Interviewer: The target is an integral membrane protein from Byssochlamys spectabilis, possibly just one domain of it: MASGAFFDPLKLLRVAPLVSSTAAVWFAVDQDLFLSNFQQPLHEDKANAILPTYWKILLPRALWILGTLHTVTVGTSVANIVLQGEKLRSLNATRWYWSGVLFSLAHFTFVPLVMYKIKDIVEDNSKGHSTKILAKWLRVHRIRSVLVDFVAFASFLVAATV

The starting design is a 92-residue minibinder: PPPDPDDEDLDELDEREERAWLNFFDMFYGDGEVFKVFRKQFIKFPPLLPFVLRFLLRYLGPPALRRAEDSGDGGDEDRDRVRRILDFLDRL

Folding the sequences together gives this model.
């Protein structure tokens, strides 16, 4: 084990859900940053015109990214509980890995709330006023990010540092 | 620039969106490209979770179990748990 201190896969496993949940939180921040630009009055008419096709292209890409990140987060977290269960229990870390799993999965309980709004944008059901639908989507997105995604991240941060 | 939408039309969109949980099954059976994209992605990721977990347990299980045995911590319980879970994942 000449370089084992820098390349311990069990230590990497312990922080893996923290890393992937951090990426998920950052992806949520990026979505807010770039999508809220469509809310600016400077280009409201252009945003209303482009949002239906913009979201049509965005949706499968975003679902792929979020699906991958949450699969990695839940899989590596459960692997920690299974493989290092006695160590984690002695550190009182197991409940924080489960909390992180719970909140990572809770992200998807918001799917009905967001998917109907995305459908209304893609189909232009507001008849050229998709920025009004996007404002509602952003509100739900911010609530989800704070109450669910950040809580999952915080849980894995505690789990990895105890 | 598009004309202002009919207030009644916007209220209908708001009401449908507010009842999103009541209409949950429309996402699985309803028409439209957005729901088809959701179903396509939804079917892919839950089945991937057992494969990710099986991969992690198979590659990291032996070093984790050996490290637990070397430290004298409950290695037998850990070994049994890993074995039971791998057996379950192999049946999926």
């Amino acid at each position: 084990m000449a370089s084992g201190a820098f390349f311990d896969p069990l230590k990497l496993l312990r922080v893996a859900p923290l890393v992937s949940s951090t990426a998920a939180v950052w992806f949520a921040v990026d979505q807010d940053l770039f999508l809220s630009n469509f809310q600016q009055p400077l280009h409201e008419d252009k945003a209303n015109a482009i949002l239906p096709t913009y979201w049509k292209i965005l949706l499968p890409r975003a679902l792929w990214i979020l699906g991958t990140l949450h699969t990695v987060t839940v899989g590596t977290s459960v692997a920690n509980i299974v493989l290092q269960g006695e160590k984690l229990r002695s550190l009182n870390a197991t409940r924080w890995y489960w909390s992180g799993v719970l909140f990572s999965l809770a992200h998807f309980t918001f799917v009905p709330l967001v998917m109907y709004k995305i459908k209304d944008i893609v189909e232009d059901n507001s008849k050229g006023h998709s920025t009004k639908i996007l404002a509602k989507w952003l509100r739900v997105h911010r609530i989800r990010s704070v109450l669910v995604d950040f809580v999952a991240f915080a849980s894995f941060l505690v789990a990895a540092t105890v | 620039p598009p004309p202002d939408p009919d207030d009644e039309d916007l209220d209908e969109l708001d009401e449908r969106e507010e009842r999103a949980w009541l209409n949950f099954f429309d996402m699985f059976y309803g028409d439209g490209e957005v729901f088809k994209v959701f179903r396509k992605q939804f079917i892919k990721f839950p089945p991937l979770l057992p494969f990710v977990l099986r991969f992690l347990l198979r590659y990291l299980g032996p070093p984790a179990l050996r490290r637990a045995e070397d430290s004298g911590d409950g290695g037998d319980e850990d070994r049994d748990r890993v074995r039971r879970i791998l057996d379950f994942l192999d049946r999926l």

How does it sit?

Designer: Every structure and binding effect here is a computed prediction, with nothing measured. The binder's long third helix lays mostly hydrophobic side chains along the target, from Leu59 past Trp64 to Leu83. Its first two helices cover the target's Pro112 and Tyr116, and salt bridges dot the edges.

Interviewer: Are the binder mutations Asp9 to Asn, Phe45 to Tyr, Leu49 to Met and Arg81 to Phe likely to hurt the interaction?

Designer: Yes, the predicted loss is large. Tyr45 gains hydrogen bonds to the target's Trp64 backbone and Thr68, and Met49 reaches its Thr71. But Asn9 gives up a salt bridge to the target's Lys127, and Phe81 a hydrogen bond to its Val82 backbone. Those losses may outweigh the gains.

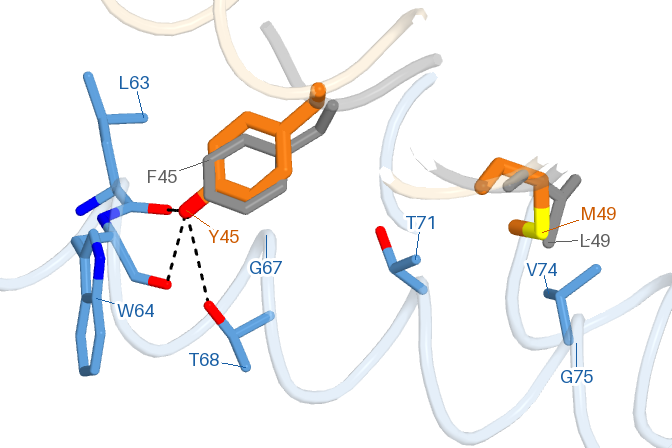
Phe45 to Tyr and Leu49 to Met near the target's Trp64, Thr68 and Val74, with old side chains gray, new ones orange and target residues blue. Only one of the repeated predictions is pictured each time, with dashes for its possible hydrogen bonds; the text goes by what most predictions agree on, which may be fewer bonds.

Interviewer: What comes of Leu10 to Phe, Glu33 to Lys, Gln41 to Ile and Leu60 to Phe?

Designer: Decline, and a steep one in the prediction, with no reliable placement on the target. Glu33 pairs with the target's Lys56, so lysine there could turn attraction into repulsion, though the mutations can't be judged separately.

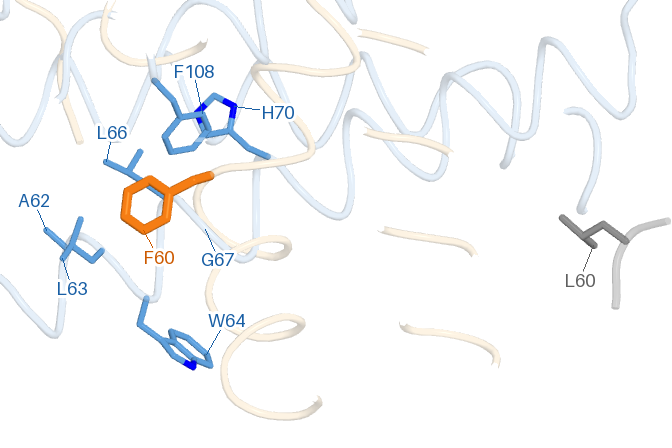
Leu60 to Phe, overlaid on the earlier pose, with the target's Leu63, Trp64 and Phe108.

Interviewer: Can a design with Glu17 to Arg, Asn23 to Tyr, Leu56 to Val and Asp78 to Arg out-bind the running best?

Designer: No, it is predicted to fall short. Arg78 turns a like-charge encounter with the target's Glu86 into a salt bridge, and Tyr23 adds packing on its Tyr116. However, Arg17 drifts off the target's Lys117, and the shorter Val56 loses its Thr76, which may cost more.

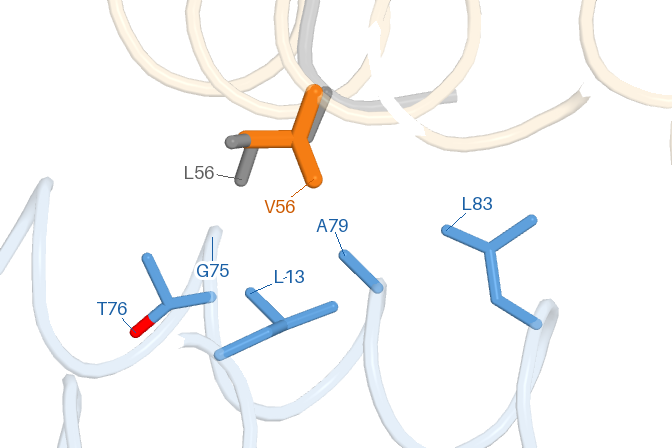
Leu56 to Val beside the target's Leu13, Thr76 and Ala79.

Interviewer: Would Ala20 to Gly and Ala64 to Phe compromise the binder's hold?

Designer: Yes, the modelled hold loosens. Phe64 extends from the target's Leu10 to Leu83 and Gln84, but Gly20 only grazes the target's Pro112 and Tyr116, where alanine rests. Glycine also tends to destabilize helices, which could contribute.

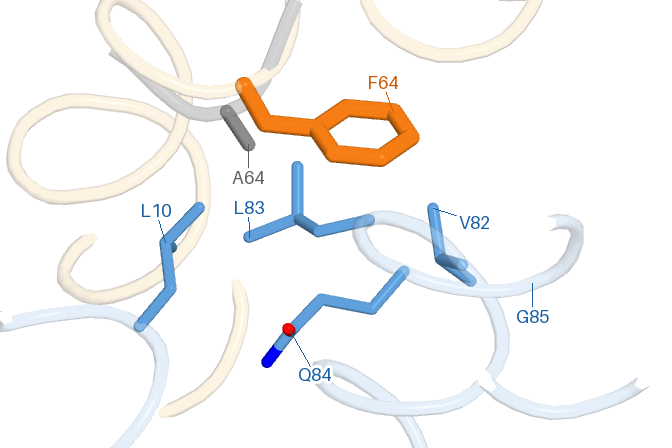
Ala64 to Phe near the target's Leu10, Leu83 and Gln84.

Interviewer: Do Leu60 to Asp and Val82 to Glu weaken or strengthen the grip?

Designer: They weaken the predicted grip greatly, leaving no dependable pose. The binder's Leu60 lies against the target's Pro9 and Leu13, and its Val82 against the target's Leu83. Burying acids on such greasy surfaces is probably costly.

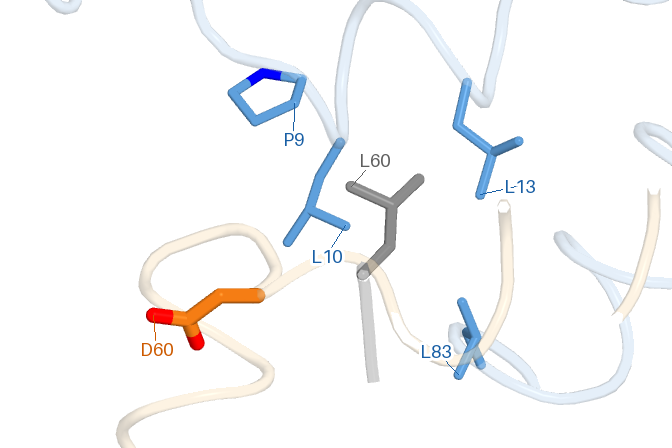
Leu60 to Asp, overlaid on the earlier pose, near the target's Pro9, Leu10 and Leu13.

Interviewer: Is the interaction likely to suffer from Pro2 to Met, Glu33 to Ala, Gln41 to Arg and Leu57 to Arg?

Designer: Yes, severely, and the prediction finds no convincing arrangement. Ala33 cannot form the salt bridge to the target's Lys56. Arg41 brings charge to a position by the target's Leu63, and Arg57 to one by its Ala79, Val82 and Leu83. Any of these could be responsible.

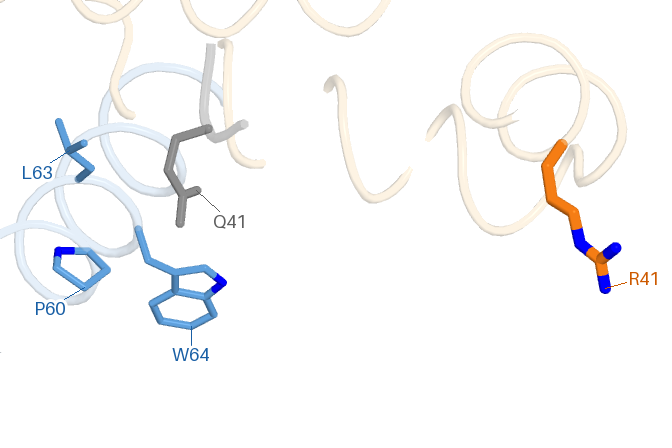
Gln41 to Arg, overlaid on the earlier pose, by the target's Pro60, Leu63 and Trp64.

Interviewer: What's the verdict on Phe45 to His and Asp78 to His?

Designer: Decline. The computed drop is large and the binder's position uncertain. Phe45 covers the target's Trp64, Gly67 and Thr68, a patch that a smaller, more polar ring may fill poorly. The mutation at 78, by the target's Glu86, could also matter.

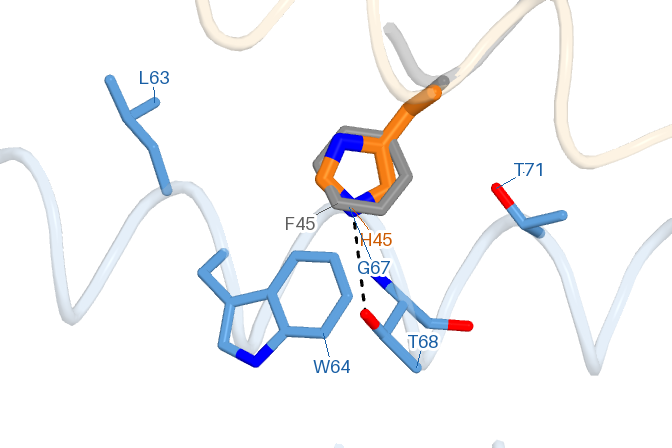
Phe45 to His beside the target's Trp64, Gly67 and Thr68.

Interviewer: Can Gly32 to Tyr, Phe35 to Asn, Leu56 to Phe and Arg67 to Leu beat the running best?

Designer: No, the prediction falls far short, with no trustworthy complex. Asn35 removes a hydrophobic ring from the target's Tyr116 and Lys119, and Leu67 cannot keep arginine's salt bridge to the target's Asp8. Phe56 might also crowd the space by the target's Ala79.

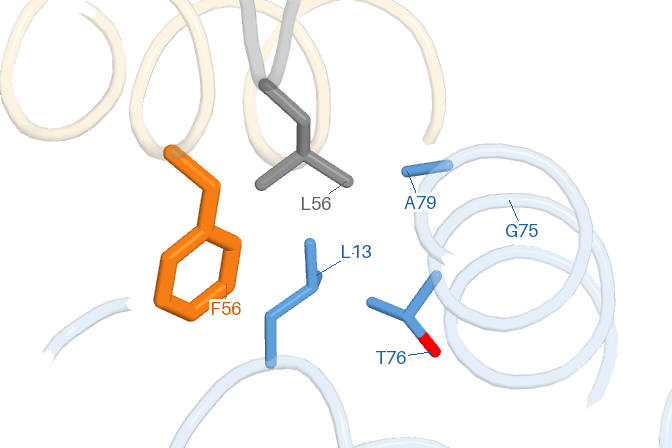
Leu56 to Phe near the target's Leu13, Thr76 and Ala79.

Interviewer: Would Pro5 to Phe and Met27 to Ile loosen the hold?

Designer: Unlikely; the predicted hold stays about the same, so the starting design remains the running best. Phe5 adds the target's Ser126 to proline's contact with His129. Ile27 keeps the target's Val111 and Pro112 but loses Met115 and Tyr116, so gain and loss may cancel.

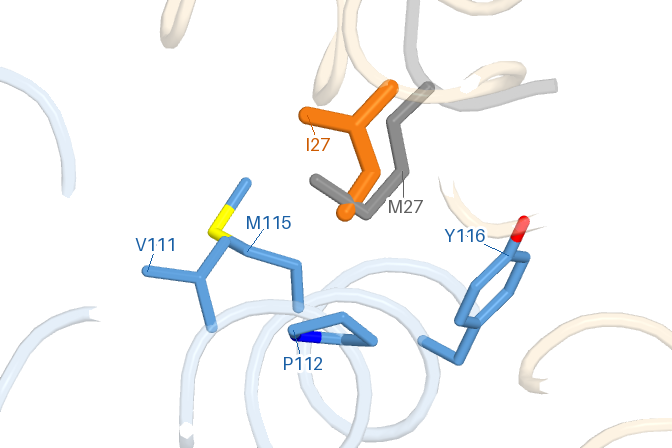
Met27 to Ile by the target's Val111, Pro112, Met115 and Tyr116.

Interviewer: Which way does the grip go with Pro3 to Asp, Leu10 to Asp, Phe45 to Asn and Arg67 to His?

Designer: It is predicted to be much weaker, and no clear binding mode emerges. Asn45 offers little surface to the target's Trp64, and His67 is a poor substitute for arginine opposite the target's Asp8. The new acids might add to the trouble.

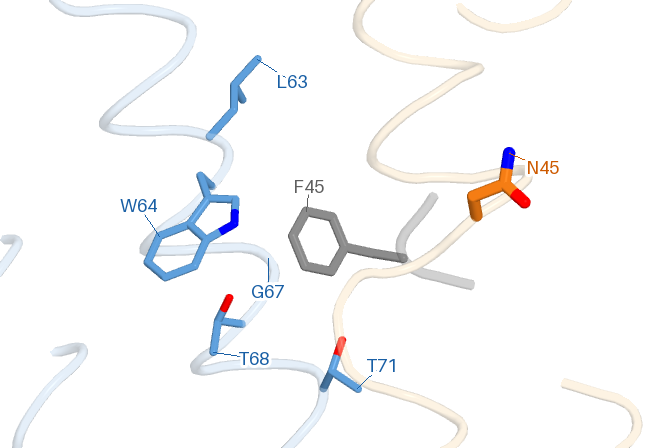
Phe45 to Asn, overlaid on the earlier pose, near the target's Trp64, Gly67 and Thr68.

Interviewer: Are Asn23 to Trp and Val37 to Met likely to harm the interaction?

Designer: Yes, heavily, with the modelled placement left in doubt. The binder's Asn23 bonds to the target's Tyr116 through its backbone, while Val37 nestles against the target's Leu59 and Pro60. Larger side chains may not fit, but the contacts don't settle the cause.

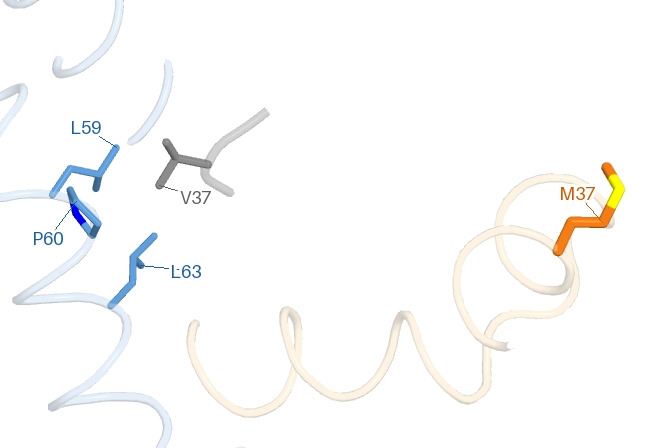
Val37 to Met, overlaid on the earlier pose, by the target's Leu59, Pro60 and Leu63.

Interviewer: Give me a verdict on Arg16 to Tyr with Gln41 to Phe.

Designer: Decline, a sharp one by the prediction, which cannot settle on a pose. Tyr16 lacks the charge for arginine's salt bridge to the target's Asp120. Phenylalanine might seem suited to the target's Leu63, but could be too bulky where Gln41 sits.

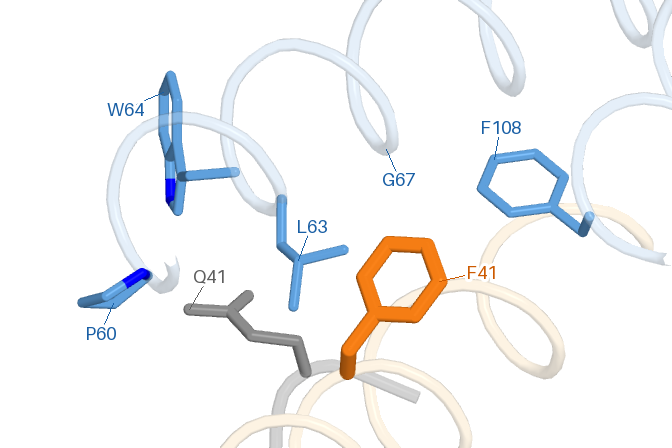
Gln41 to Phe near the target's Pro60, Leu63 and Trp64.

Interviewer: Can Pro1 to Arg, Leu10 to Tyr, Glu33 to Lys and Leu56 to Phe outdo the running best?

Designer: No, they are expected to trail far behind, without a credible docked position. Lys33 again puts a positive charge where the target's Lys56 would favor an acid, and Phe56 again adds bulk. Both recur in poor designs, though neither appears alone.

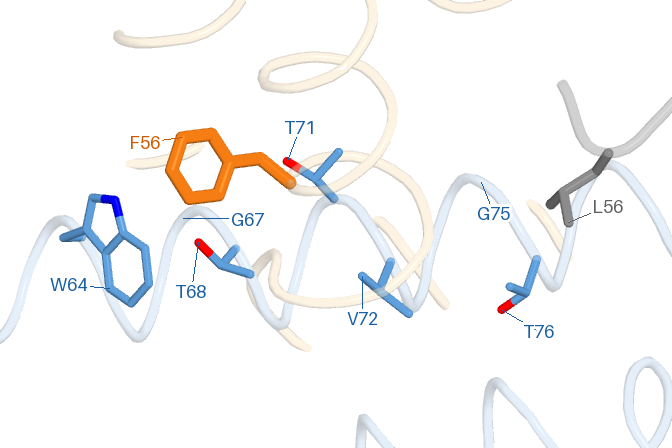
Leu56 to Phe, overlaid on the earlier pose, with the target's Thr71, Gly75 and Thr76.

Interviewer: Would Pro5 to Phe and Lys44 to Phe compromise the hold?

Designer: Unlikely; the predicted hold tightens, and both mutations carry forward in the new running best. Phe5 spreads beyond the target's His129 to Ser126 and Lys132, with a backbone hydrogen bond to the latter. Position 44 makes no lasting contact before or after. That points toward Phe5, whose benefit Ile27 may have masked earlier, but an indirect effect of Phe44 is possible.

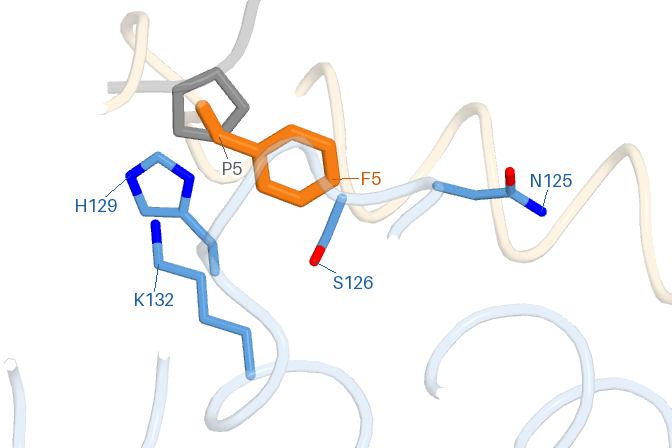
Pro5 to Phe beside the target's Ser126, His129 and Lys132.

Interviewer: On that design, do Phe45 to Ile and Asp78 to Arg weaken or strengthen the grip?

Designer: They weaken it in the prediction. Ile45 keeps the target's Trp64 and Gly67 but loses Thr68. Arg78 gains a salt bridge to the target's Glu86, yet abandons aspartate's hydrogen bonds to the target backbone from Gly85 to Lys87. Those bonds may be worth more than matching charges.

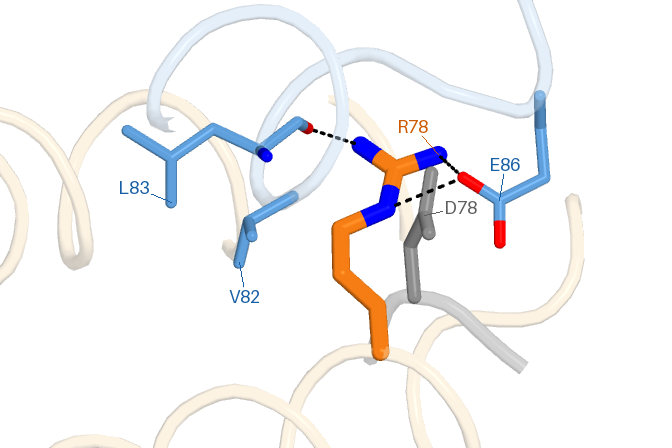
Asp78 to Arg, with the old binder overlaid on the new pose, near the target's Val82, Leu83 and Glu86.

Interviewer: Are Phe35 to Ile, Phe45 to Trp, Val52 to Phe and Leu60 to Phe likely to hurt the interaction?

Designer: No, they are predicted to help, and this becomes the running best. Ile35 trades the target's Tyr116 for Met115, and Trp45 extends to its Thr71. Phe52 reaches beyond the target's Thr71 to Val72, Gly75 and Thr76, while Phe60 covers its Pro9 as well as Leu13. Broad rings plausibly fill the space over small residues such as glycine, though no single mutation can take the credit. Phe60's earlier poor showing may reflect its companions.

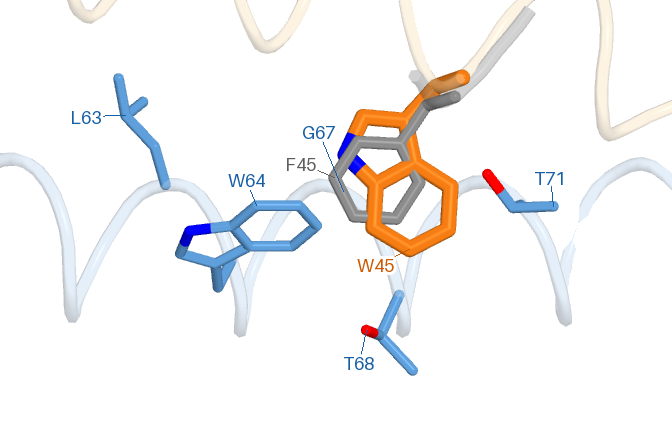
Phe45 to Trp against the target's Trp64, Gly67, Thr68 and Thr71.

Interviewer: Which design comes out best overall?

Designer: That one, with a confidently predicted interface. It carries Phe5, Ile35, Phe44, Trp45, Phe52 and Phe60, and Phe44 now touches the target's Trp64. Its sequence is: PPPDFDDEDLDELDEREERAWLNFFDMFYGDGEVIKVFRKQFIFWPPLLPFFLRFLLRYFGPPALRRAEDSGDGGDEDRDRVRRILDFLDRL

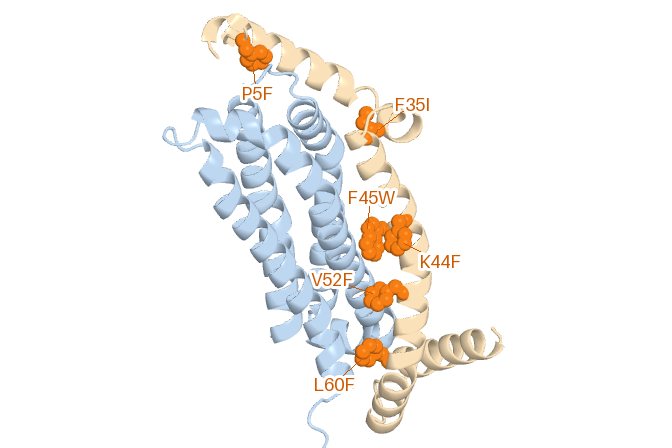
The final complex, with the target pale blue, the binder pale orange and side chains that differ from the start as orange spheres.

Interviewer: So what does this target want from a binder?

Designer: The predictions favor a long hydrophobic face, with the binder's Val34, Ile35, Val37 and Phe38 around the target's Leu59 and Met115, and Leu56 and Leu57 by its Ala79. They favor large nonpolar rings at binder positions 45, 52 and 60, over the target's Trp64 to Thr76 and its Pro9 and Leu13, and a ring at 5 by its His129. At the edges, they favor keeping the binder's Glu33 opposite the target's Lys56, and its Asp78 bonded to the target backbone around Glu86.

They disfavor charges in the hydrophobic face, smaller or more polar side chains at 45, and glycine at 20. Designs that replace Gln41 or Leu56 also fare poorly. Because the mutations come in groups, these preferences are all inferences.